Designing a minibinder against 3-methyladenine DNA glycosylase

The target is 3-methyladenine DNA glycosylase from Gammaproteobacteria, a type of enzyme that removes damaged bases from DNA. The site spans two loops and an adjoining helix, where greasy side chains sit among positively charged ones.

Target sequence: MKTTYKNLYQLAAKNCGGVEHLEASLPRPLSVKQLAALGDDRYLSMMTRCVFRAGFVWRVINNKWPGFEEAFSHFNPLAIAHYSDDKLEELAKDTRIVRNFTKIVSVRHNAMYVLDKQHSHGSFGQFIADWSEDDIVGLWLELKKNGSRLGGNSGPGMLRNMGKDTFILTNDVCHALVNQGLMKKFSPTAQRDLRLVEDVFADLRQQSGRSLSELSRMLAFTV

Starting binder, 91 residues: SKFAKLKEFMVKLFKKNGLEKIAKAIDEWPEDMTLEEAKESVKYLFRNWGFGGYRKESAEVLKELLDKYEDEIDDEQKEFLEDVIEFLESQ

In silico complex, binder last:
Amino acid sequence: MKTTYKNLYQLAAKNCGGVEHLEASLPRPLSVKQLAALGDDRYLSMMTRCVFRAGFVWRVINNKWPGFEEAFSHFNPLAIAHYSDDKLEELAKDTRIVRNFTKIVSVRHNAMYVLDKQHSHGSFGQFIADWSEDDIVGLWLELKKNGSRLGGNSGPGMLRNMGKDTFILTNDVCHALVNQGLMKKFSPTAQRDLRLVEDVFADLRQQSGRSLSELSRMLAFTV
Amino acid sequence: SKFAKLKEFMVKLFKKNGLEKIAKAIDEWPEDMTLEEAKESVKYLFRNWGFGGYRKESAEVLKELLDKYEDEIDDEQKEFLEDVIEFLESQ
Repeated sequence: MKTTYKNLYQLAAKNCGGVEHLEASLPRPLSVKQLAALGDDRYLSMMTRCVFRAGFVWRVINNKWPGFEEAFSHFNPLAIAHYSDDKLEELAKDTRIVRNFTKIVSVRHNAMYVLDKQHSHGSFGQFIADWSEDDIVGLWLELKKNGSRLGGNSGPGMLRNMGKDTFILTNDVCHALVNQGLMKKFSPTAQRDLRLVEDVFADLRQQSGRSLSELSRMLAFTV
Repeated sequence: SKFAKLKEFMVKLFKKNGLEKIAKAIDEWPEDMTLEEAKESVKYLFRNWGFGGYRKESAEVLKELLDKYEDEIDDEQKEFLEDVIEFLESQ
């Protein structure tokens, strides 16, 4: 039986310890102007954090982040895009970071990706800010195709952490969608299923006026 | 670190037992993790990365690790493995 927004909200609030705790826990997306104003070095930094944290407890990467900022030239896209292969090999031995060579190589690729969008859109931030939330899955697919290691939840995670309005298909959110009757069993890697999930979130937005980010978090709180 | 040696053994035995996707995921973990960070990361991996169906099989790999490398691990490393096995066997 398909849940309503009202029931979803009440369950999330109950599990969160009350309405005040739930509301304090909800992410708030940034405006288009705010997203465009974030430096492209900050987008590249967040891409890199999401790539490197994948597969283990995130506090390990969070604790190392000052070292990453130093090792990667404070994520200046122009500097990183010009890293030589020898520089990448030096980084693979650098104890200030996680020494995973394929992830290190992905940072140079993503720097080039950021520079490409600077050329076409004025900045990467403007490119992100201009992408309509009605087609957020399209943006996920764009990041996956044209970035490096930004598939799965890494691209969406970067978007959420930078303040772009998006839902995220964590295990908890996927379970909640099925448990609440909003989706049948589905695959979060299948584009058809992602578009069906996007429609579910569009309906919940119509019921509530809430952002995709808030609804995504509420669903997670029901599990 | 105490985890670096265990990481090597874990990757080797997961590969040996045909759990190559799990072995690859662990191989990408930082070598300098503490045992507590590694324990939390095992929980994260099996709860969030779609490996939940392999919990029992993975517990058996770690029991094999304990048996095979008994003389090469200390009490803290043994406790880590025992805690992780307990987690994997719980439902």

On the target, one loop carries G55, F56 and V57, the helix carries R59, V60, N63 and K64, and the other loop runs from T95 to N100. All structures and outcomes here are model predictions, so experiments might show something different. Each trial edits the working design, meaning the best binder so far.

1. Q: What does P30L do in the loop after the binder's helix 2? A: It is predicted to be strongly damaging. P30 rests against target F56 and V98, and with leucine the binder has no reliable placement. Leucine is greasy too, so the loop probably needs proline's compact, rigid ring.

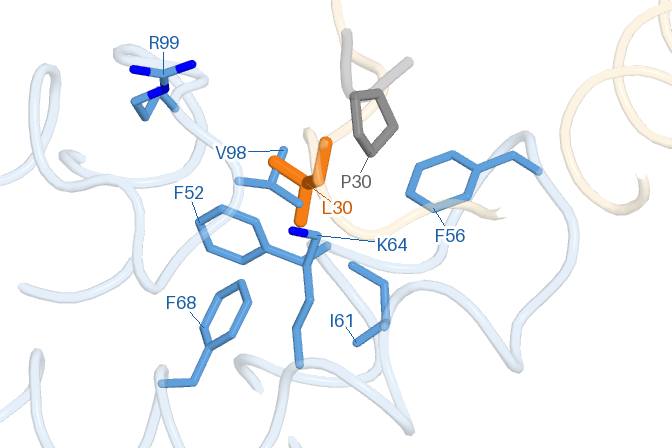
P30L laid onto the earlier pose near target F56 and V98, with the old side chain gray, the new one orange and target residues blue. Only one of the repeated predictions is pictured each time, with dashes for its possible hydrogen bonds; the text goes by what most predictions agree on, which may be fewer bonds.

2. Q: How does S41Q fare in helix 3? A: It is predicted to be advantageous and joins the working design. Serine touches target F56 and hydrogen-bonds to the backbone of V57. Glutamine does both and also bonds to the G55 backbone, plausibly thanks to its longer reach. The pose shifts as well. Binder E28 loses salt bridges to target K103 and R149, and binder W29 loses its bond to G55, while the backbones of binder D27 and E28 gain bonds to target R99.

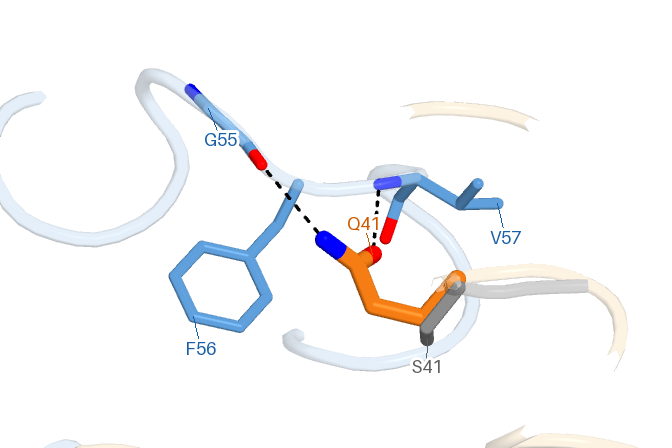
S41Q beside target G55, F56 and V57, with the old binder laid onto the new pose.

3. Q: What about E37W, also in helix 3? A: It is computed to be highly unfavorable. E37 touches target V60, hydrogen-bonds to N63 and forms a salt bridge with K64. Tryptophan leaves the pose uncertain, perhaps because its bulky rings cannot fit against the target's helix.

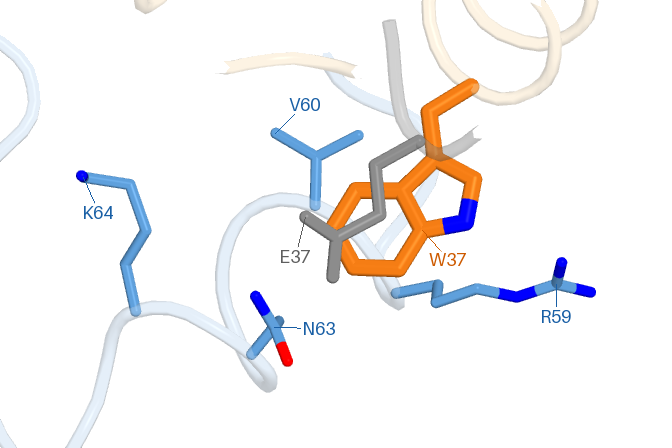
E37W with target R59, V60, N63 and K64.

4. Q: What happens with E28P in helix 2? A: The edit is predicted to be very harmful. E28 lies against target R99 and N100, bonding backbone to backbone with the first and hydrogen-bonding to the second. With proline, no dependable complex emerges. It removes the polar side chain and may also distort the helix.

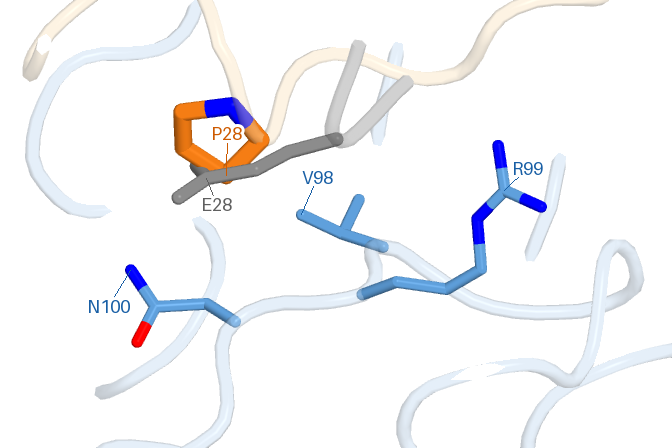
E28P with target V98, R99 and N100.

5. Q: And D27P, one position earlier? A: This is predicted to be severely damaging. The D27 backbone hydrogen-bonds to target R99, and the variant cannot be placed with confidence. Proline lacks a backbone NH and restricts the chain, so it may upset the geometry presented to R99.

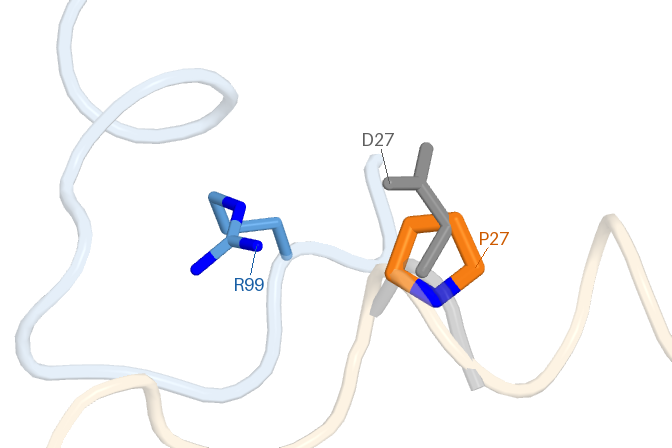
D27P laid onto the earlier pose beside target R99.

6. Q: What does E37M do? A: It is predicted to be tolerated, with no clear gain, so E37 stays. Methionine gives up the bonds to target N63 and K64 and lies against R59 and V60. Binder P30 gains contact with V60, while D27 and E28 lose their backbone bonds to target R99. Flexible, greasy contact seems to compensate, suggesting that charge is optional at position 37.

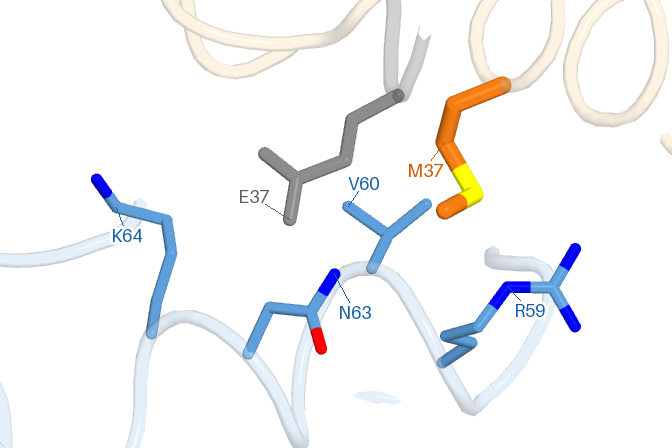
E37M with target R59, V60, N63 and K64.

7. Q: How does Y44V in helix 3 compare? A: It is computed to be strongly unfavorable. Tyrosine covers target G55, F56 and V57, whereas valine reaches only G55. Binder E37 gains a salt bridge to target R59, but E28 and W29 lose backbone bonds to R99. The broad ring likely helps seat the whole binder.

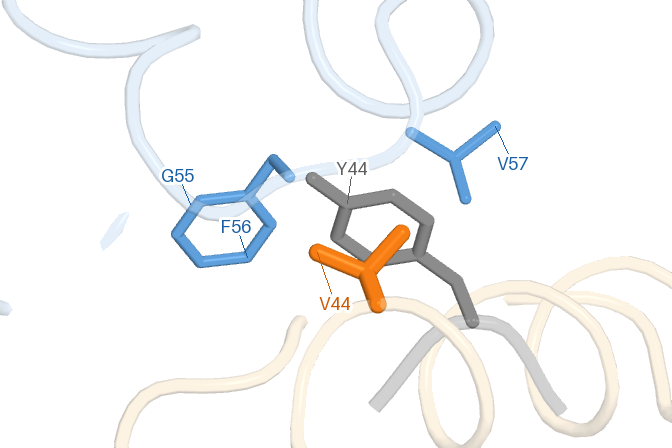
Y44V with target G55, F56 and V57.

8. Q: What follows from Q41L? A: It is predicted to be very harmful. Q41 hydrogen-bonds to the target backbone at G55 and V57, and leucine yields no trustworthy pose. Although similar in size, leucine cannot make those bonds and would probably leave polar backbone groups buried without partners.

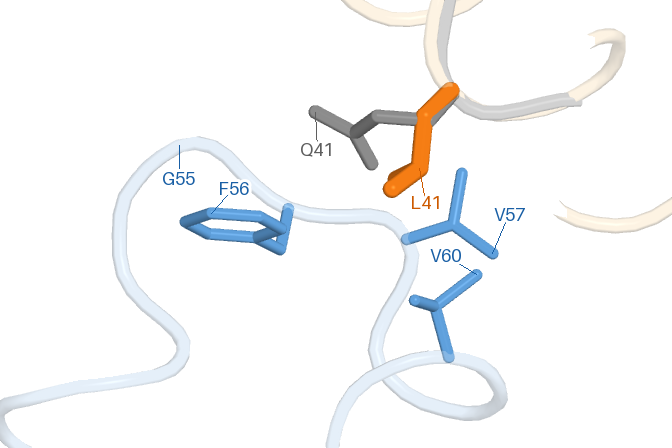
Q41L laid onto the earlier pose near target G55, F56, V57 and V60.

9. Q: What is the effect of E28A? A: The edit is predicted to be heavily damaging, and the binder's position becomes uncertain. Alanine suits helices and could still bond through its backbone to target R99. That points to glutamate's side chain, and its contacts around R99 and N100, as the missing ingredient.

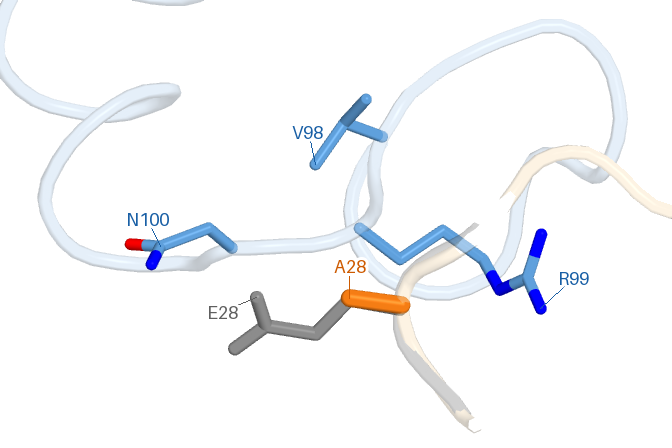
E28A laid onto the earlier pose near target V98, R99 and N100.

10. Q: How about E40Q in helix 3? A: It is computed to be unfavorable. E40 forms a salt bridge with target R59, while neutral glutamine only grazes V57. Binder D27 and E28 also lose their backbone bonds to R99, but that happened with E37M at no net cost, so the lost charge pair is the likelier cause.

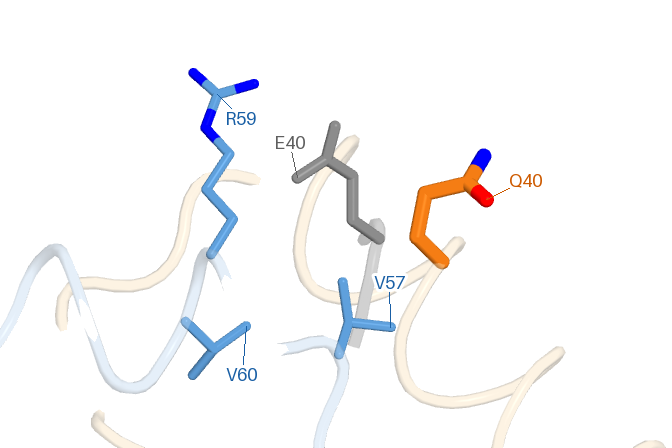
E40Q with target V57, R59 and V60.

11. Q: What does E28R do? A: It is predicted to be very harmful. Arginine still touches target N100 but loses the hydrogen bond to it and the contacts with R99. Backbone bonds from binder D27 and W29 to R99, and from E31 to target T95, also go. A positive charge beside R99 may push this whole stretch away.

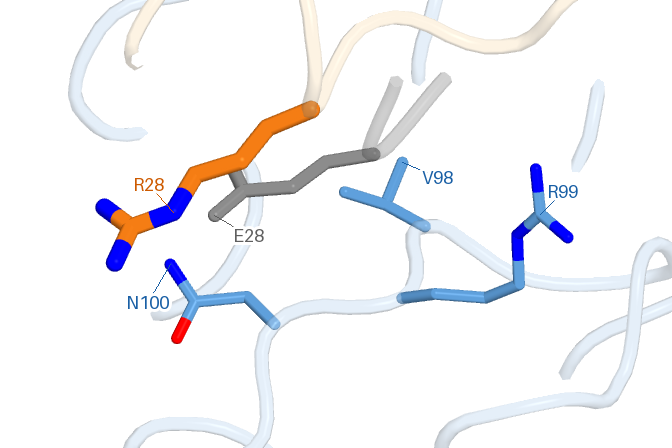
E28R with target V98, R99 and N100.

12. Q: How does Q41R fare? A: It is predicted to be severely damaging. Glutamine's bonds to target G55 and V57 give way to an unresolved pose. Arginine can donate hydrogen bonds, but it is probably too long and too charged for the space beside F56.

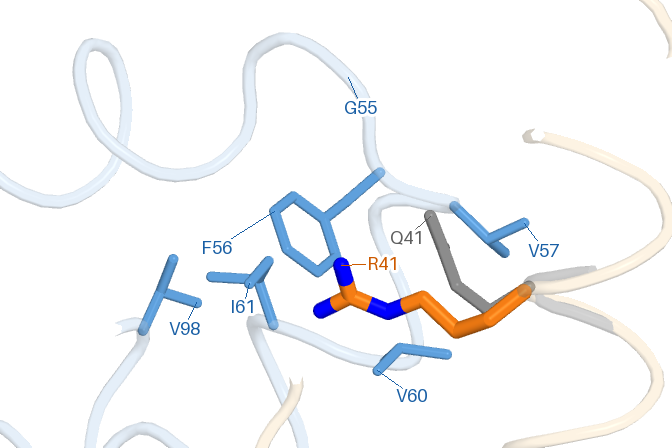
Q41R laid onto the earlier pose near target G55, F56, V57 and V98.

13. Q: And Q41K? A: This is computed to be highly unfavorable, with no reliable docking. Lysine is slimmer than arginine, but its charged tip only donates hydrogen bonds. The target backbone at G55 and V57 may need an amide, which both donates and accepts.

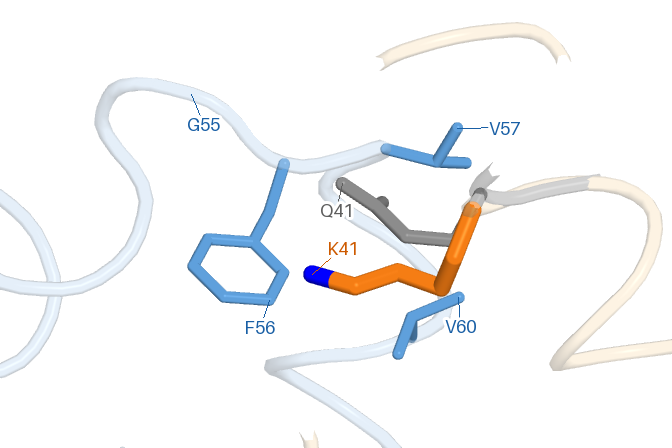
Q41K laid onto the earlier pose near target G55, F56, V57 and V60.

14. Q: What comes of Y44K? A: It is predicted to be strongly damaging. Tyrosine's cover over target G55, F56 and V57 is replaced by a thin, charged chain, and no convincing complex forms. Together with Y44V, this suggests that the patch needs a broad, flat partner.

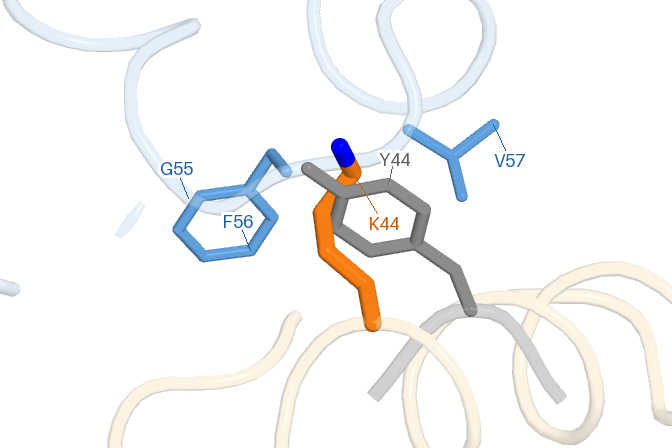
Y44K with target G55, F56 and V57.

15. Q: What happens with Q41E? A: The edit is predicted to be very harmful, leaving the placement in doubt. Glutamate has nearly glutamine's shape, but it is charged and cannot donate a hydrogen bond. A neutral donor therefore seems important against the target backbone at G55 and V57.

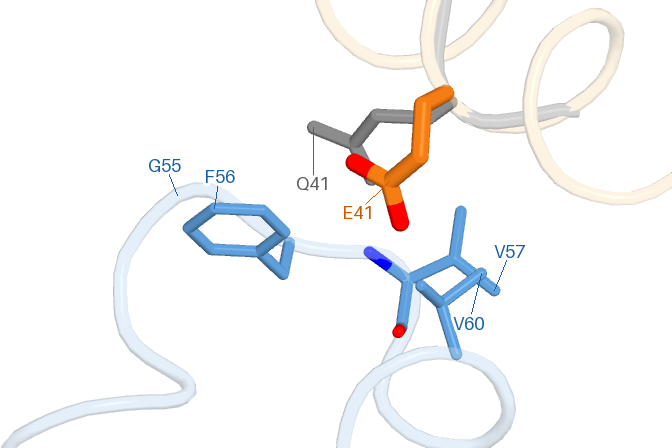
Q41E laid onto the earlier pose near target G55, F56, V57 and V60.

16. Q: What about P30H? A: It is computed to be strongly unfavorable. In the current pose, P30 nestles against target K64, I97 and V98, and histidine gives no credible arrangement. As with leucine, a larger side chain and a looser loop are plausible causes.

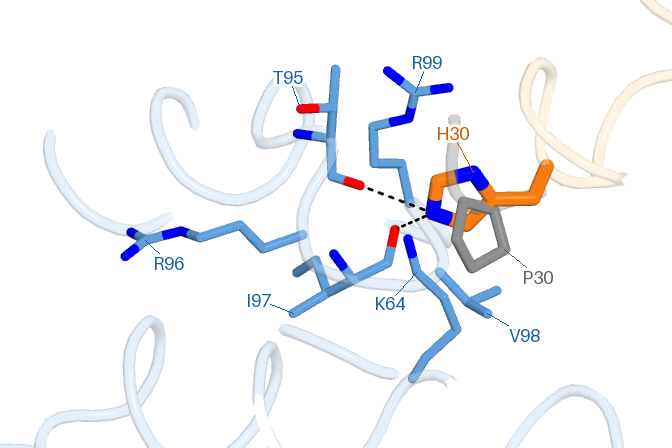
P30H with target K64, I97, V98 and R99.

17. Q: How does K7R in helix 1 fare? A: It is predicted to be helpful and joins the working design. Lysine has sat near the like-charged target R99 since S41Q, and arginine does the same. The contacts do not explain the gain.

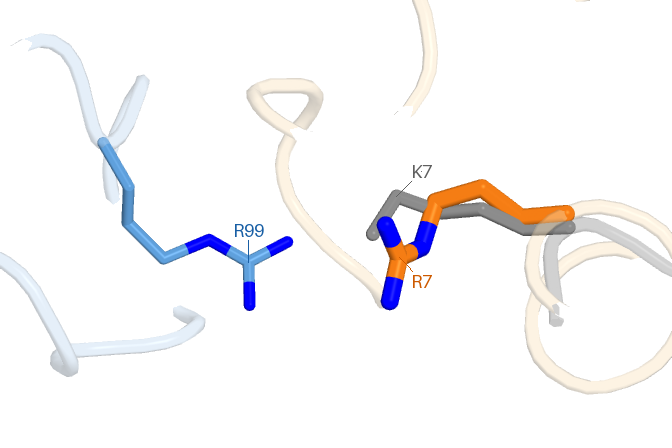
K7R beside target R99.

The best design combines S41Q and K7R. It has a confidently modelled interface and is predicted to be far better than the start.

Final binder: SKFAKLREFMVKLFKKNGLEKIAKAIDEWPEDMTLEEAKEQVKYLFRNWGFGGYRKESAEVLKELLDKYEDEIDDEQKEFLEDVIEFLESQ

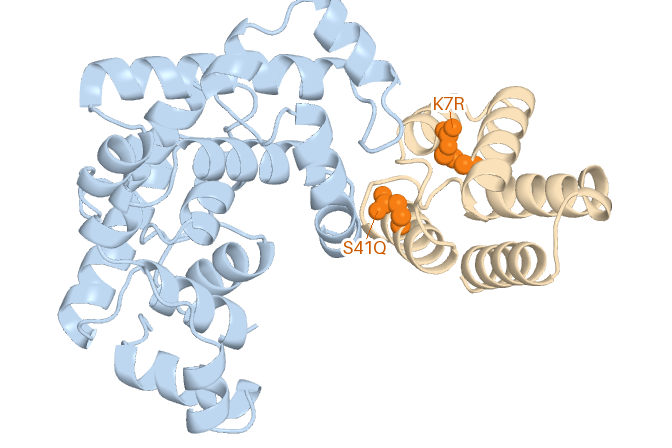
The final complex, with the target pale blue, the binder pale orange and side chains that differ from the start as orange spheres.

The predictions favor a binder that meets the target's G55 to V57 loop with a neutral amide at position 41 and a broad aromatic ring at 44. They favor a negative charge at 40, facing target R59, while position 37 accepts glutamate or methionine beside V60. Against the target's other loop, they favor glutamate at 28, proline at 30 and a backbone that can bond to R99. Arginine is preferred to lysine at 7, for unclear reasons.

The predictions argue against leucine or charge at 41, valine or lysine at 44, and tryptophan at 37. They also disfavor leucine or histidine at 30, proline at 27 or 28, and shortening or reversing the charge of E28.